Scientist: The target is Cys-tRNA(Pro)/Cys-tRNA(Cys) deacylase from Bacillales: MMKTNAMRLLEQHQVEYQILTFTYDETDLEAAQAAKEVGLPPSRVFKTLVLNGDKTGIVLASLPADCDLNLKALARASGNKKVELLPVKEIPKVTGYVREGVSPVGMKKNYPFYIDHRVTKEEKVAVSGGKRGVLMMLGSRDLIKITNAVLADLCHTDRTRS

The starting nanobody, numbered sequentially along its chain, is: DVQLVESGGGLVQAGGSLRLSCAASGFTFSDYIMYWGRQAPGKGREWVSFINQDGDITAYASSVKGRFTISRDNAKNTLYLQMNNLKPEDTALYYCAKVSPSPGRPRISWGQGTQVTVSS

Computed backbone of the complex, before any changes:
Amino acid sequence: MMKTNAMRLLEQHQVEYQILTFTYDETDLEAAQAAKEVGLPPSRVFKTLVLNGDKTGIVLASLPADCDLNLKALARASGNKKVELLPVKEIPKVTGYVREGVSPVGMKKNYPFYIDHRVTKEEKVAVSGGKRGVLMMLGSRDLIKITNAVLADLCHTDRTRS
Amino acid sequence: DVQLVESGGGLVQAGGSLRLSCAASGFTFSDYIMYWGRQAPGKGREWVSFINQDGDITAYASSVKGRFTISRDNAKNTLYLQMNNLKPEDTALYYCAKVSPSPGRPRISWGQGTQVTVSS
Repeated sequence: MMKTNAMRLLEQHQVEYQILTFTYDETDLEAAQAAKEVGLPPSRVFKTLVLNGDKTGIVLASLPADCDLNLKALARASGNKKVELLPVKEIPKVTGYVREGVSPVGMKKNYPFYIDHRVTKEEKVAVSGGKRGVLMMLGSRDLIKITNAVLADLCHTDRTRS
Repeated sequence: DVQLVESGGGLVQAGGSLRLSCAASGFTFSDYIMYWGRQAPGKGREWVSFINQDGDITAYASSVKGRFTISRDNAKNTLYLQMNNLKPEDTALYYCAKVSPSPGRPRISWGQGTQVTVSS
């Protein structure tokens, strides 16, 4: 398997990680489906979203596969009035990754990175390995350290609390 | 202009408790996520606890979960860390930190720290 920028950065810093591979359908590239395919609870798989903030520019957010991003919470945490998902066409230019393989590790530039506090509930979590069909399982503490992540509350609690 | 002043450290026997305070000034305290971090002798700085702007969401390092409680009083511009059942491994210089948003890497402002020493 050809190593991605994410894998190279982890190895350069001597961070242990495990590669998890899965079969993917181009019509269902959601992180929750990836969690199912590798046999992990979706709460242990963190999806990474790329957004544009009106004051600070590109902002990265990682959160459990089983929750939806609270845009207002991210805006508040990142010092923006509004954040919007980056158009899919722009993701490779900004990140160096394809949409379905955005890893929080090994980005082209040091973008602000916010991670949902639920990462601290797990000893190890899985994130994209930087290409389709690949996850990396690594220590949550190592992930926070190598990405310089800022903990935040990023998940919608259902508006009706269902 | 930003000031973060920690207090409440000291020498305590294992099993004891301490309450740390961090007085904040020079910024609108309630707008910011706040952290406690610590640095043990010969080790790097590590995060200890996180609290969101409103104080209703908190998180802890596994080594302190169940023993430490972070809180904030936005009316008094003060961050707190209640530390119970202290262990010698908790001996460290404890810092509060303000996270400032930025187009690049968010900027973290640390206080000077307050020493906690836990004797066995």

Every structure and outcome here is computed rather than measured. What happens in the first trial, with P106Y in CDR3?

Colleague: Predicted affinity falls sharply. In the starting design, which serves as the parent, Pro106 rests against the target's Pro112 and Val150. The variant has no reliable pose, so I can only infer that tyrosine is too bulky here or that the loop needs proline's rigidity.

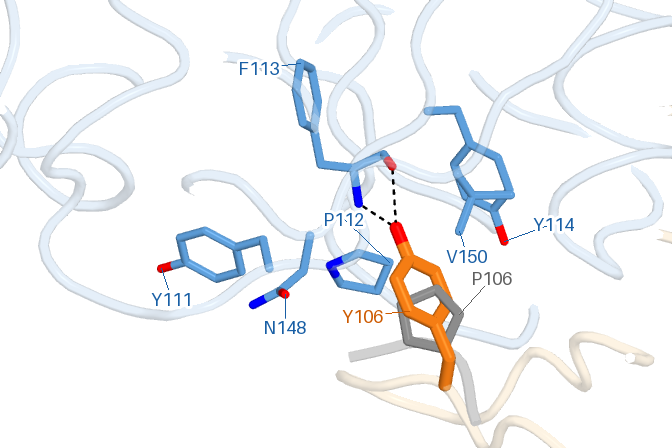
P106Y, with the old side chain in gray, the new one in orange, and target residues including Pro112 and Val150 in blue. The close-ups each come from a single predicted structure, whose polar contacts are dashed; a bond that most other predictions lack is treated as absent in the text.

Scientist: What about I33F/R105G, in CDR1 and CDR3?

Colleague: That gives a large predicted loss. The parent's Ile33 meets target Ala77 and Ala152, and its Arg105 lies against target Asn148. Phenylalanine may crowd the alanines, and glycine may loosen the loop, but the variant's placement is uncertain and the effects cannot be separated.

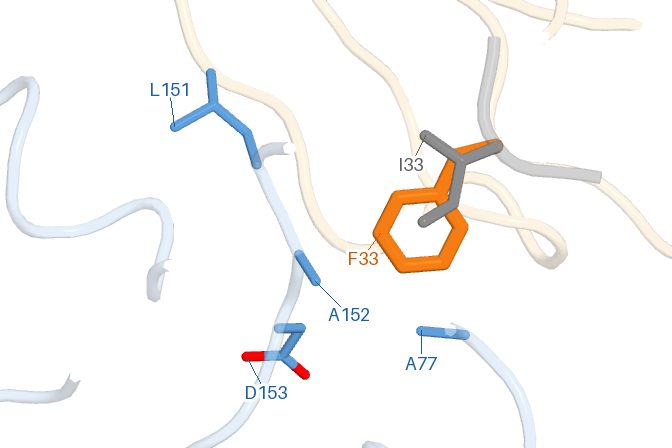
I33F, overlaid on the parent's pose, near target Ala77 and Ala152.

Scientist: How does Y35V/F50L, in CDR1 and CDR2, fare?

Colleague: It is predicted to weaken binding greatly. The binder's Tyr35 touches target Leu151 and hydrogen bonds to its backbone, while Phe50 covers target His117, Leu151 and Ala152. No dependable pose emerges, but two smaller side chains plausibly leave this patch poorly covered.

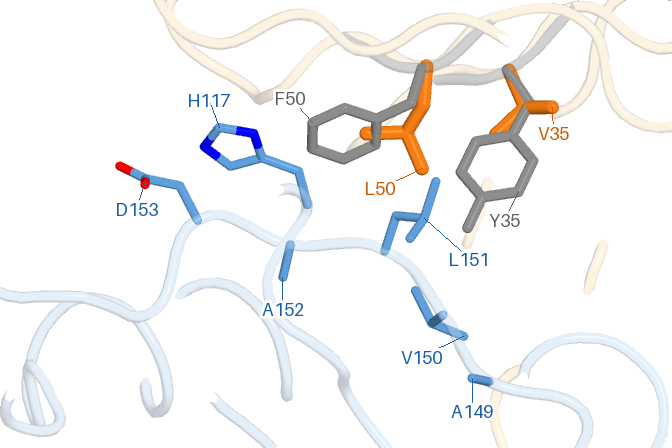
Y35V/F50L, overlaid on the parent's pose, with target His117, Leu151 and Ala152.

Scientist: D54E/R105K keeps both charges. What does it do?

Colleague: The predicted effect is negative. Asp54 in CDR2 forms a salt bridge with target Arg76, and the binder's Arg105 contacts target Asn148. The new contacts are uncertain, but charge alone seems insufficient: glutamate reaches farther than aspartate, and lysine lacks arginine's flat guanidinium group.

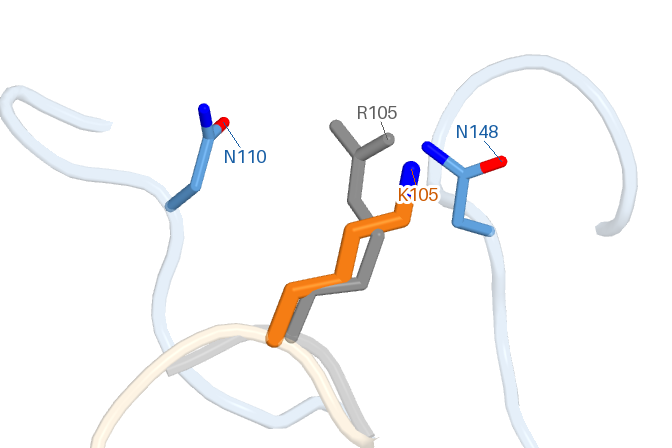
R105K beside target Asn110 and Asn148.

Scientist: And P101G alone, in CDR3?

Colleague: Predicted affinity falls steeply. The parent's Pro101 sits against target Ser78 and Gly79, where a helix gives way to a loop. The variant cannot be placed with confidence. Glycine removes the ring and frees the backbone, which probably costs both contact surface and loop shape.

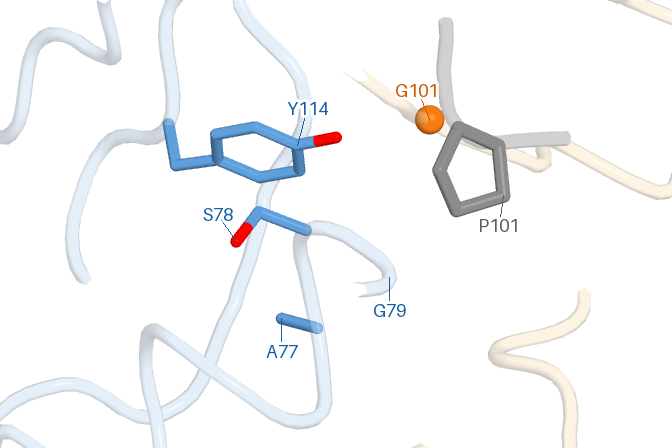
P101G, superimposed on the parent's pose, near target Ser78 and Gly79.

Scientist: What comes of F50P/S102D, in CDR2 and CDR3?

Colleague: A large predicted loss, with no trustworthy pose. Proline takes away the aromatic ring facing target His117, Leu151 and Ala152, and may distort the binder's strand. The parent's Ser102 only grazes target Thr56 and Pro112, though adding a charge there could also contribute.

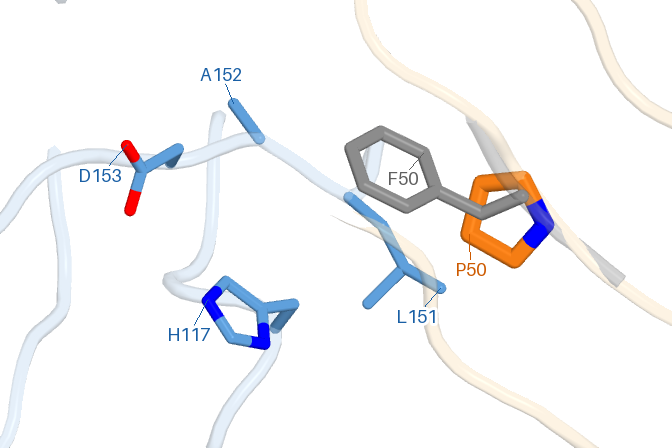
F50P, superimposed on the parent's pose, with target His117, Leu151 and Ala152.

Scientist: And F50V/S102T at the same positions?

Colleague: The predicted effect is strongly negative, and the pose is again unresolved. Valine is hydrophobic but probably too short to cover target His117 and Leu151 as phenylalanine does. Suspicion falls on the loss of the binder's Phe50, although no trial so far isolates it.

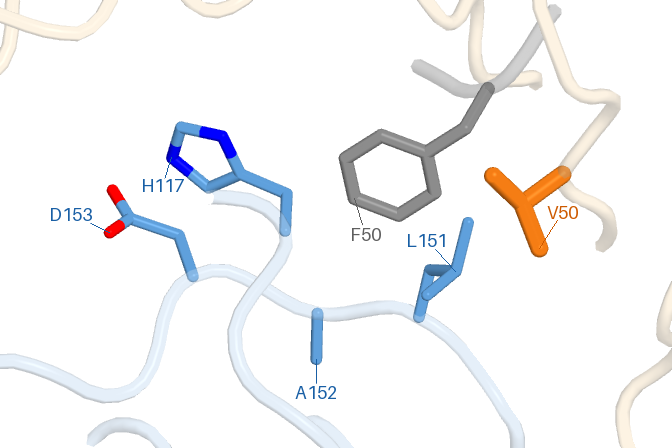
F50V near target His117, Leu151, Ala152 and Asp153.

Scientist: What does V99P/S102G do within CDR3?

Colleague: It is predicted to weaken binding substantially. The parent's Val99 makes a hydrophobic contact with Val150 on a target strand. Proline removes a backbone hydrogen bond donor and might redirect the base of CDR3, but without a reliable pose or separate replacements, that is conjecture.

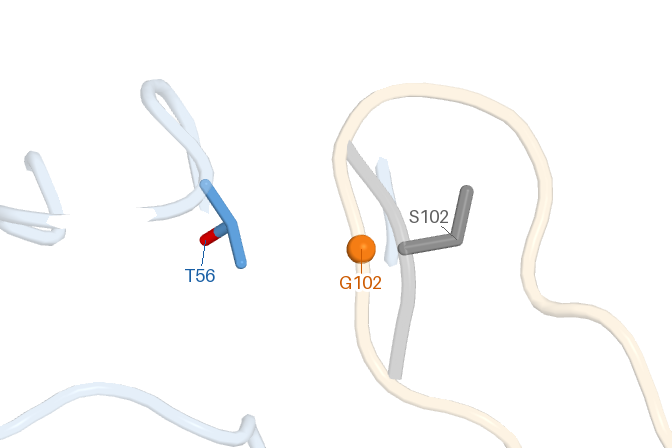
S102G beside target Thr56.

Scientist: How about P101A/S102V, in the same loop?

Colleague: Predicted affinity falls a long way, so the starting design remains the parent. The variant's contacts are unclear. Alanine, like glycine, may fail to reproduce proline's fit against target Ser78 and Gly79, and the branched valine next door could add strain.

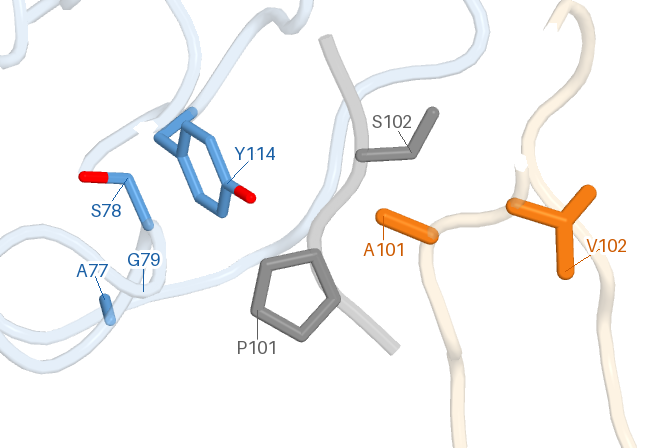
P101A/S102V, laid over the parent's pose, with target Ala77, Ser78 and Gly79.

Scientist: What happens with S30G/Q53F, in CDR1 and CDR2?

Colleague: Predicted affinity rises, and this becomes the parent. The binder's Gln53 contacts target Arg76, whereas Phe53 covers both Arg76 and Ala77 on that helix. Binder position 30 only brushes Arg76 either way. Elsewhere, the binder's Ala59 now meets target Thr120, and its Lys65 hydrogen bonds to that residue's backbone. The broad aromatic face is a plausible cause, though the glycine may share the credit.

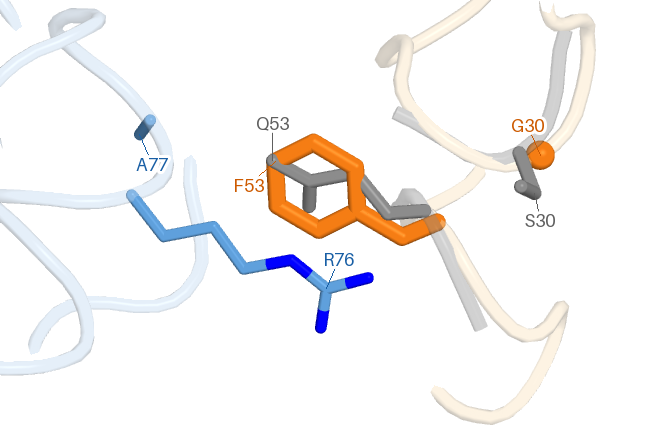
S30G/Q53F with target Arg76 and Ala77.

Scientist: What about S102G by itself on this parent?

Colleague: It brings a predicted gain and is carried forward. The binder's Ser102 skims target Thr56 and Pro112, and Gly102 adds only a faint touch on target Ser78, so contacts explain little. Glycine may ease the turn between the flanking prolines. This also points toward V99P in the earlier pair, although the parent differs.

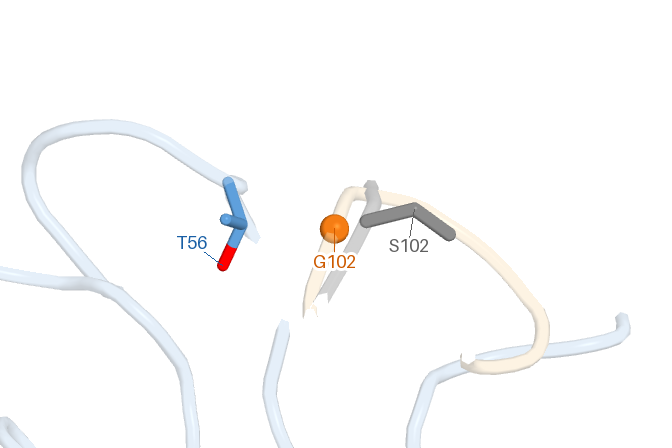
S102G near target Thr56.

Scientist: And its CDR3 neighbour, with P103S?

Colleague: Predicted affinity is essentially unchanged, and the parent keeps Pro103. Serine lies against target Thr56 just as proline does, suggesting that this contact does not require the ring.

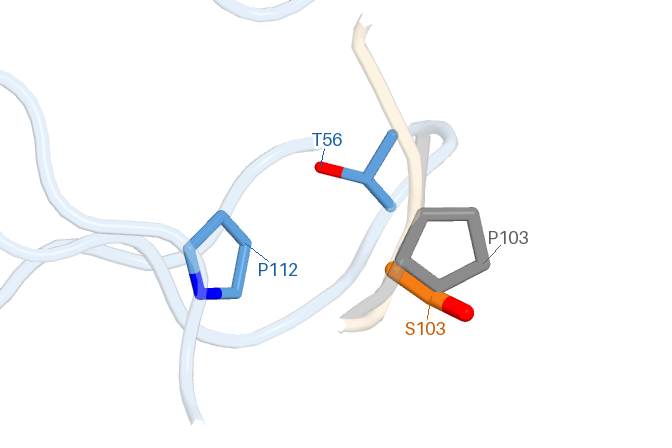
P103S with target Thr56 and Pro112.

Scientist: How does I33M/Y35N, both in CDR1, turn out?

Colleague: The predicted effect is positive, making this the new parent. Ile33 in the outgoing parent reaches only target Ala152, while Met33 spans target Ala77 and Ala152. Asn35 has no lasting contact, giving up tyrosine's packing and hydrogen bond with target Leu151. The binder's Ala59 and Lys65 also let go of target Thr120. Flexible methionine may fit well enough to compensate, but the contacts do not fully explain the result, and neither replacement is isolated.

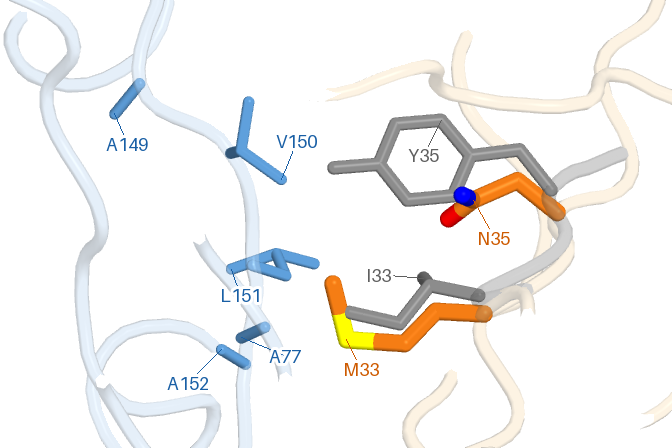
I33M/Y35N near target Ala77, Leu151 and Ala152.

Scientist: What is the effect of F50Y/R105G?

Colleague: Predicted affinity falls. Tyr50 retains phenylalanine's contacts with target His117, Leu151 and Ala152. In this parent, Arg105 hydrogen bonds to target Asn110 and rests on Asn148, whereas Gly105 merely grazes target Pro112. The binder's Pro103 also leaves target Thr56. These CDR3 losses seem the likelier cause, though the added hydroxyl could carry a cost.

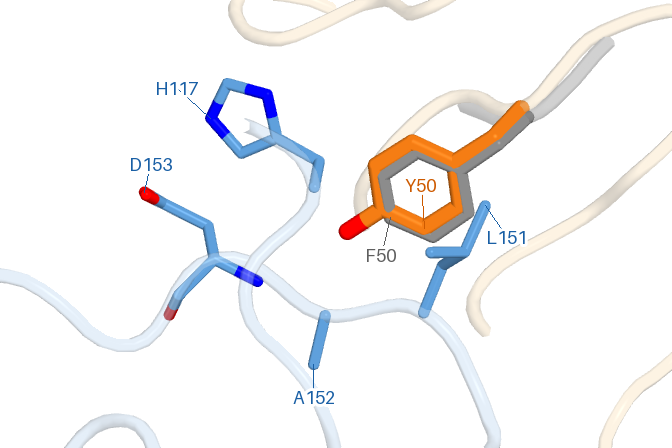
F50Y with target His117, Leu151 and Ala152.

Scientist: What about P101F/G104S, in CDR3?

Colleague: There is a large predicted loss. Phe101 still meets target Ser78 and Gly79, and Ser104, like the glycine before it, only skims the target loop around Asn110 and Pro112. However, the pose shifts and the binder's Pro103 loses target Thr56. Extra bulk or altered backbone preferences probably reshape CDR3.

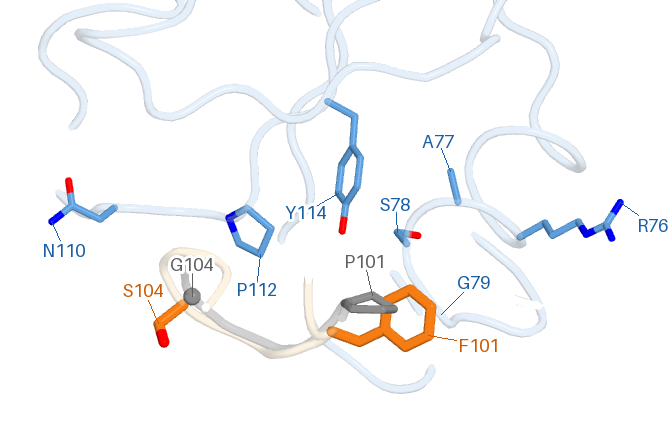
P101F/G104S with target Ser78, Gly79, Asn110 and Pro112.

Scientist: And F53Q/D54E, in CDR2?

Colleague: That pair is predicted to weaken binding markedly. Gln53 keeps contact with target Arg76 but gives up Ala77, while Glu54 preserves the salt bridge to Arg76. Reduced helix coverage would fit the earlier trial containing Q53F, and the longer acid may make the same bridge with poorer geometry.

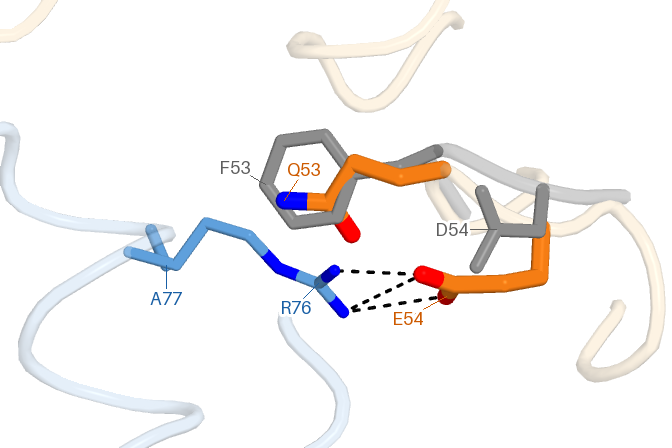
F53Q/D54E beside target Arg76 and Ala77.

Scientist: How does P101S/R105F fare?

Colleague: Predicted affinity falls sharply. Ser101 touches target Ser78 but no longer Gly79. Phe105 lies along target Asn110, Tyr111 and Pro112, in place of arginine's hydrogen bond to Asn110 and contact with Asn148. The binder's Pro103 again comes off target Thr56. The new aromatic contacts apparently cannot offset what the loop loses.

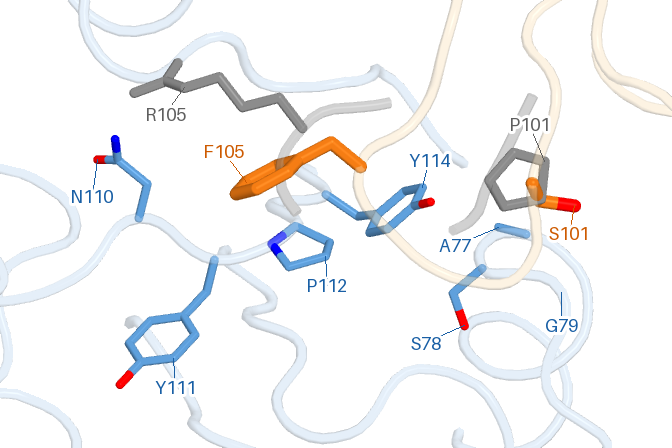
P101S/R105F with target Ser78, Gly79, Asn110, Tyr111 and Pro112.

Scientist: What does V99F/R105S give?

Colleague: A predicted loss, so the parent stands. Phe99 contacts target Val150 as valine does, but Ser105 scarcely reaches target Asn110 and loses Asn148. Serine is probably too short to stand in for arginine, although the larger ring at binder position 99 may also matter.

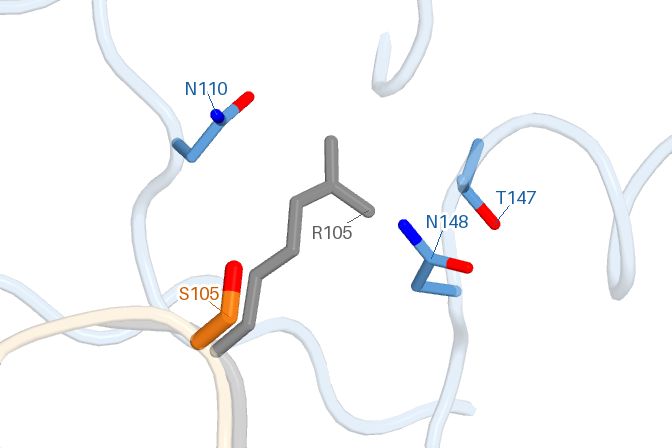
R105S near target Asn110, Thr147 and Asn148.

Scientist: Which design is best overall?

Colleague: The one carrying S30G/I33M/Y35N/Q53F/S102G, which shows a large predicted gain over the start and a confidently modelled interface. Its sequence is: DVQLVESGGGLVQAGGSLRLSCAASGFTFGDYMMNWGRQAPGKGREWVSFINFDGDITAYASSVKGRFTISRDNAKNTLYLQMNNLKPEDTALYYCAKVSPGPGRPRISWGQGTQVTVSS

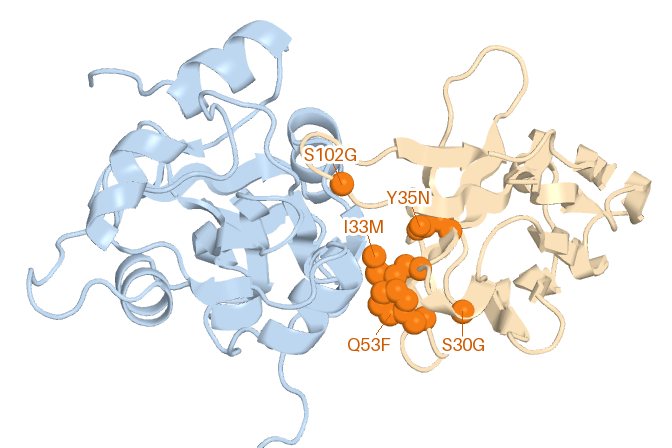
The whole final complex, with the target in pale blue, the binder in pale orange, and side chains that differ from the start as orange spheres.

Scientist: So what does this target want from a binder?

Colleague: The predictions favor hydrophobic coverage of the target strand from Val150 to Ala152 and the helices nearby. The binder's Val99 and Pro106 meet Val150, its aromatic Trp47 and Phe50 cover Leu151, and its Ile57 lies against target His117 and Asp153. A flexible Met33 spans target Ala77 and Ala152. At target Arg76, the favored pairing is an aromatic ring at binder position 53 with a short acid at 54.

In CDR3, they favor Pro101 against target Ser78 and Gly79, glycine at 102, and the long, hydrogen-bonding Arg105 toward target Asn110 and Asn148. Binder position 103 accepts proline or serine, and Tyr35 is dispensable when Met33 is present.

They argue against replacing the binder's Pro101 or putting tyrosine at 106. With less certainty, since these replacements come in pairs, they also disfavor losing the aromatic ring at 50, replacing Arg105, lengthening Asp54, or placing phenylalanine at 33 or proline at 99.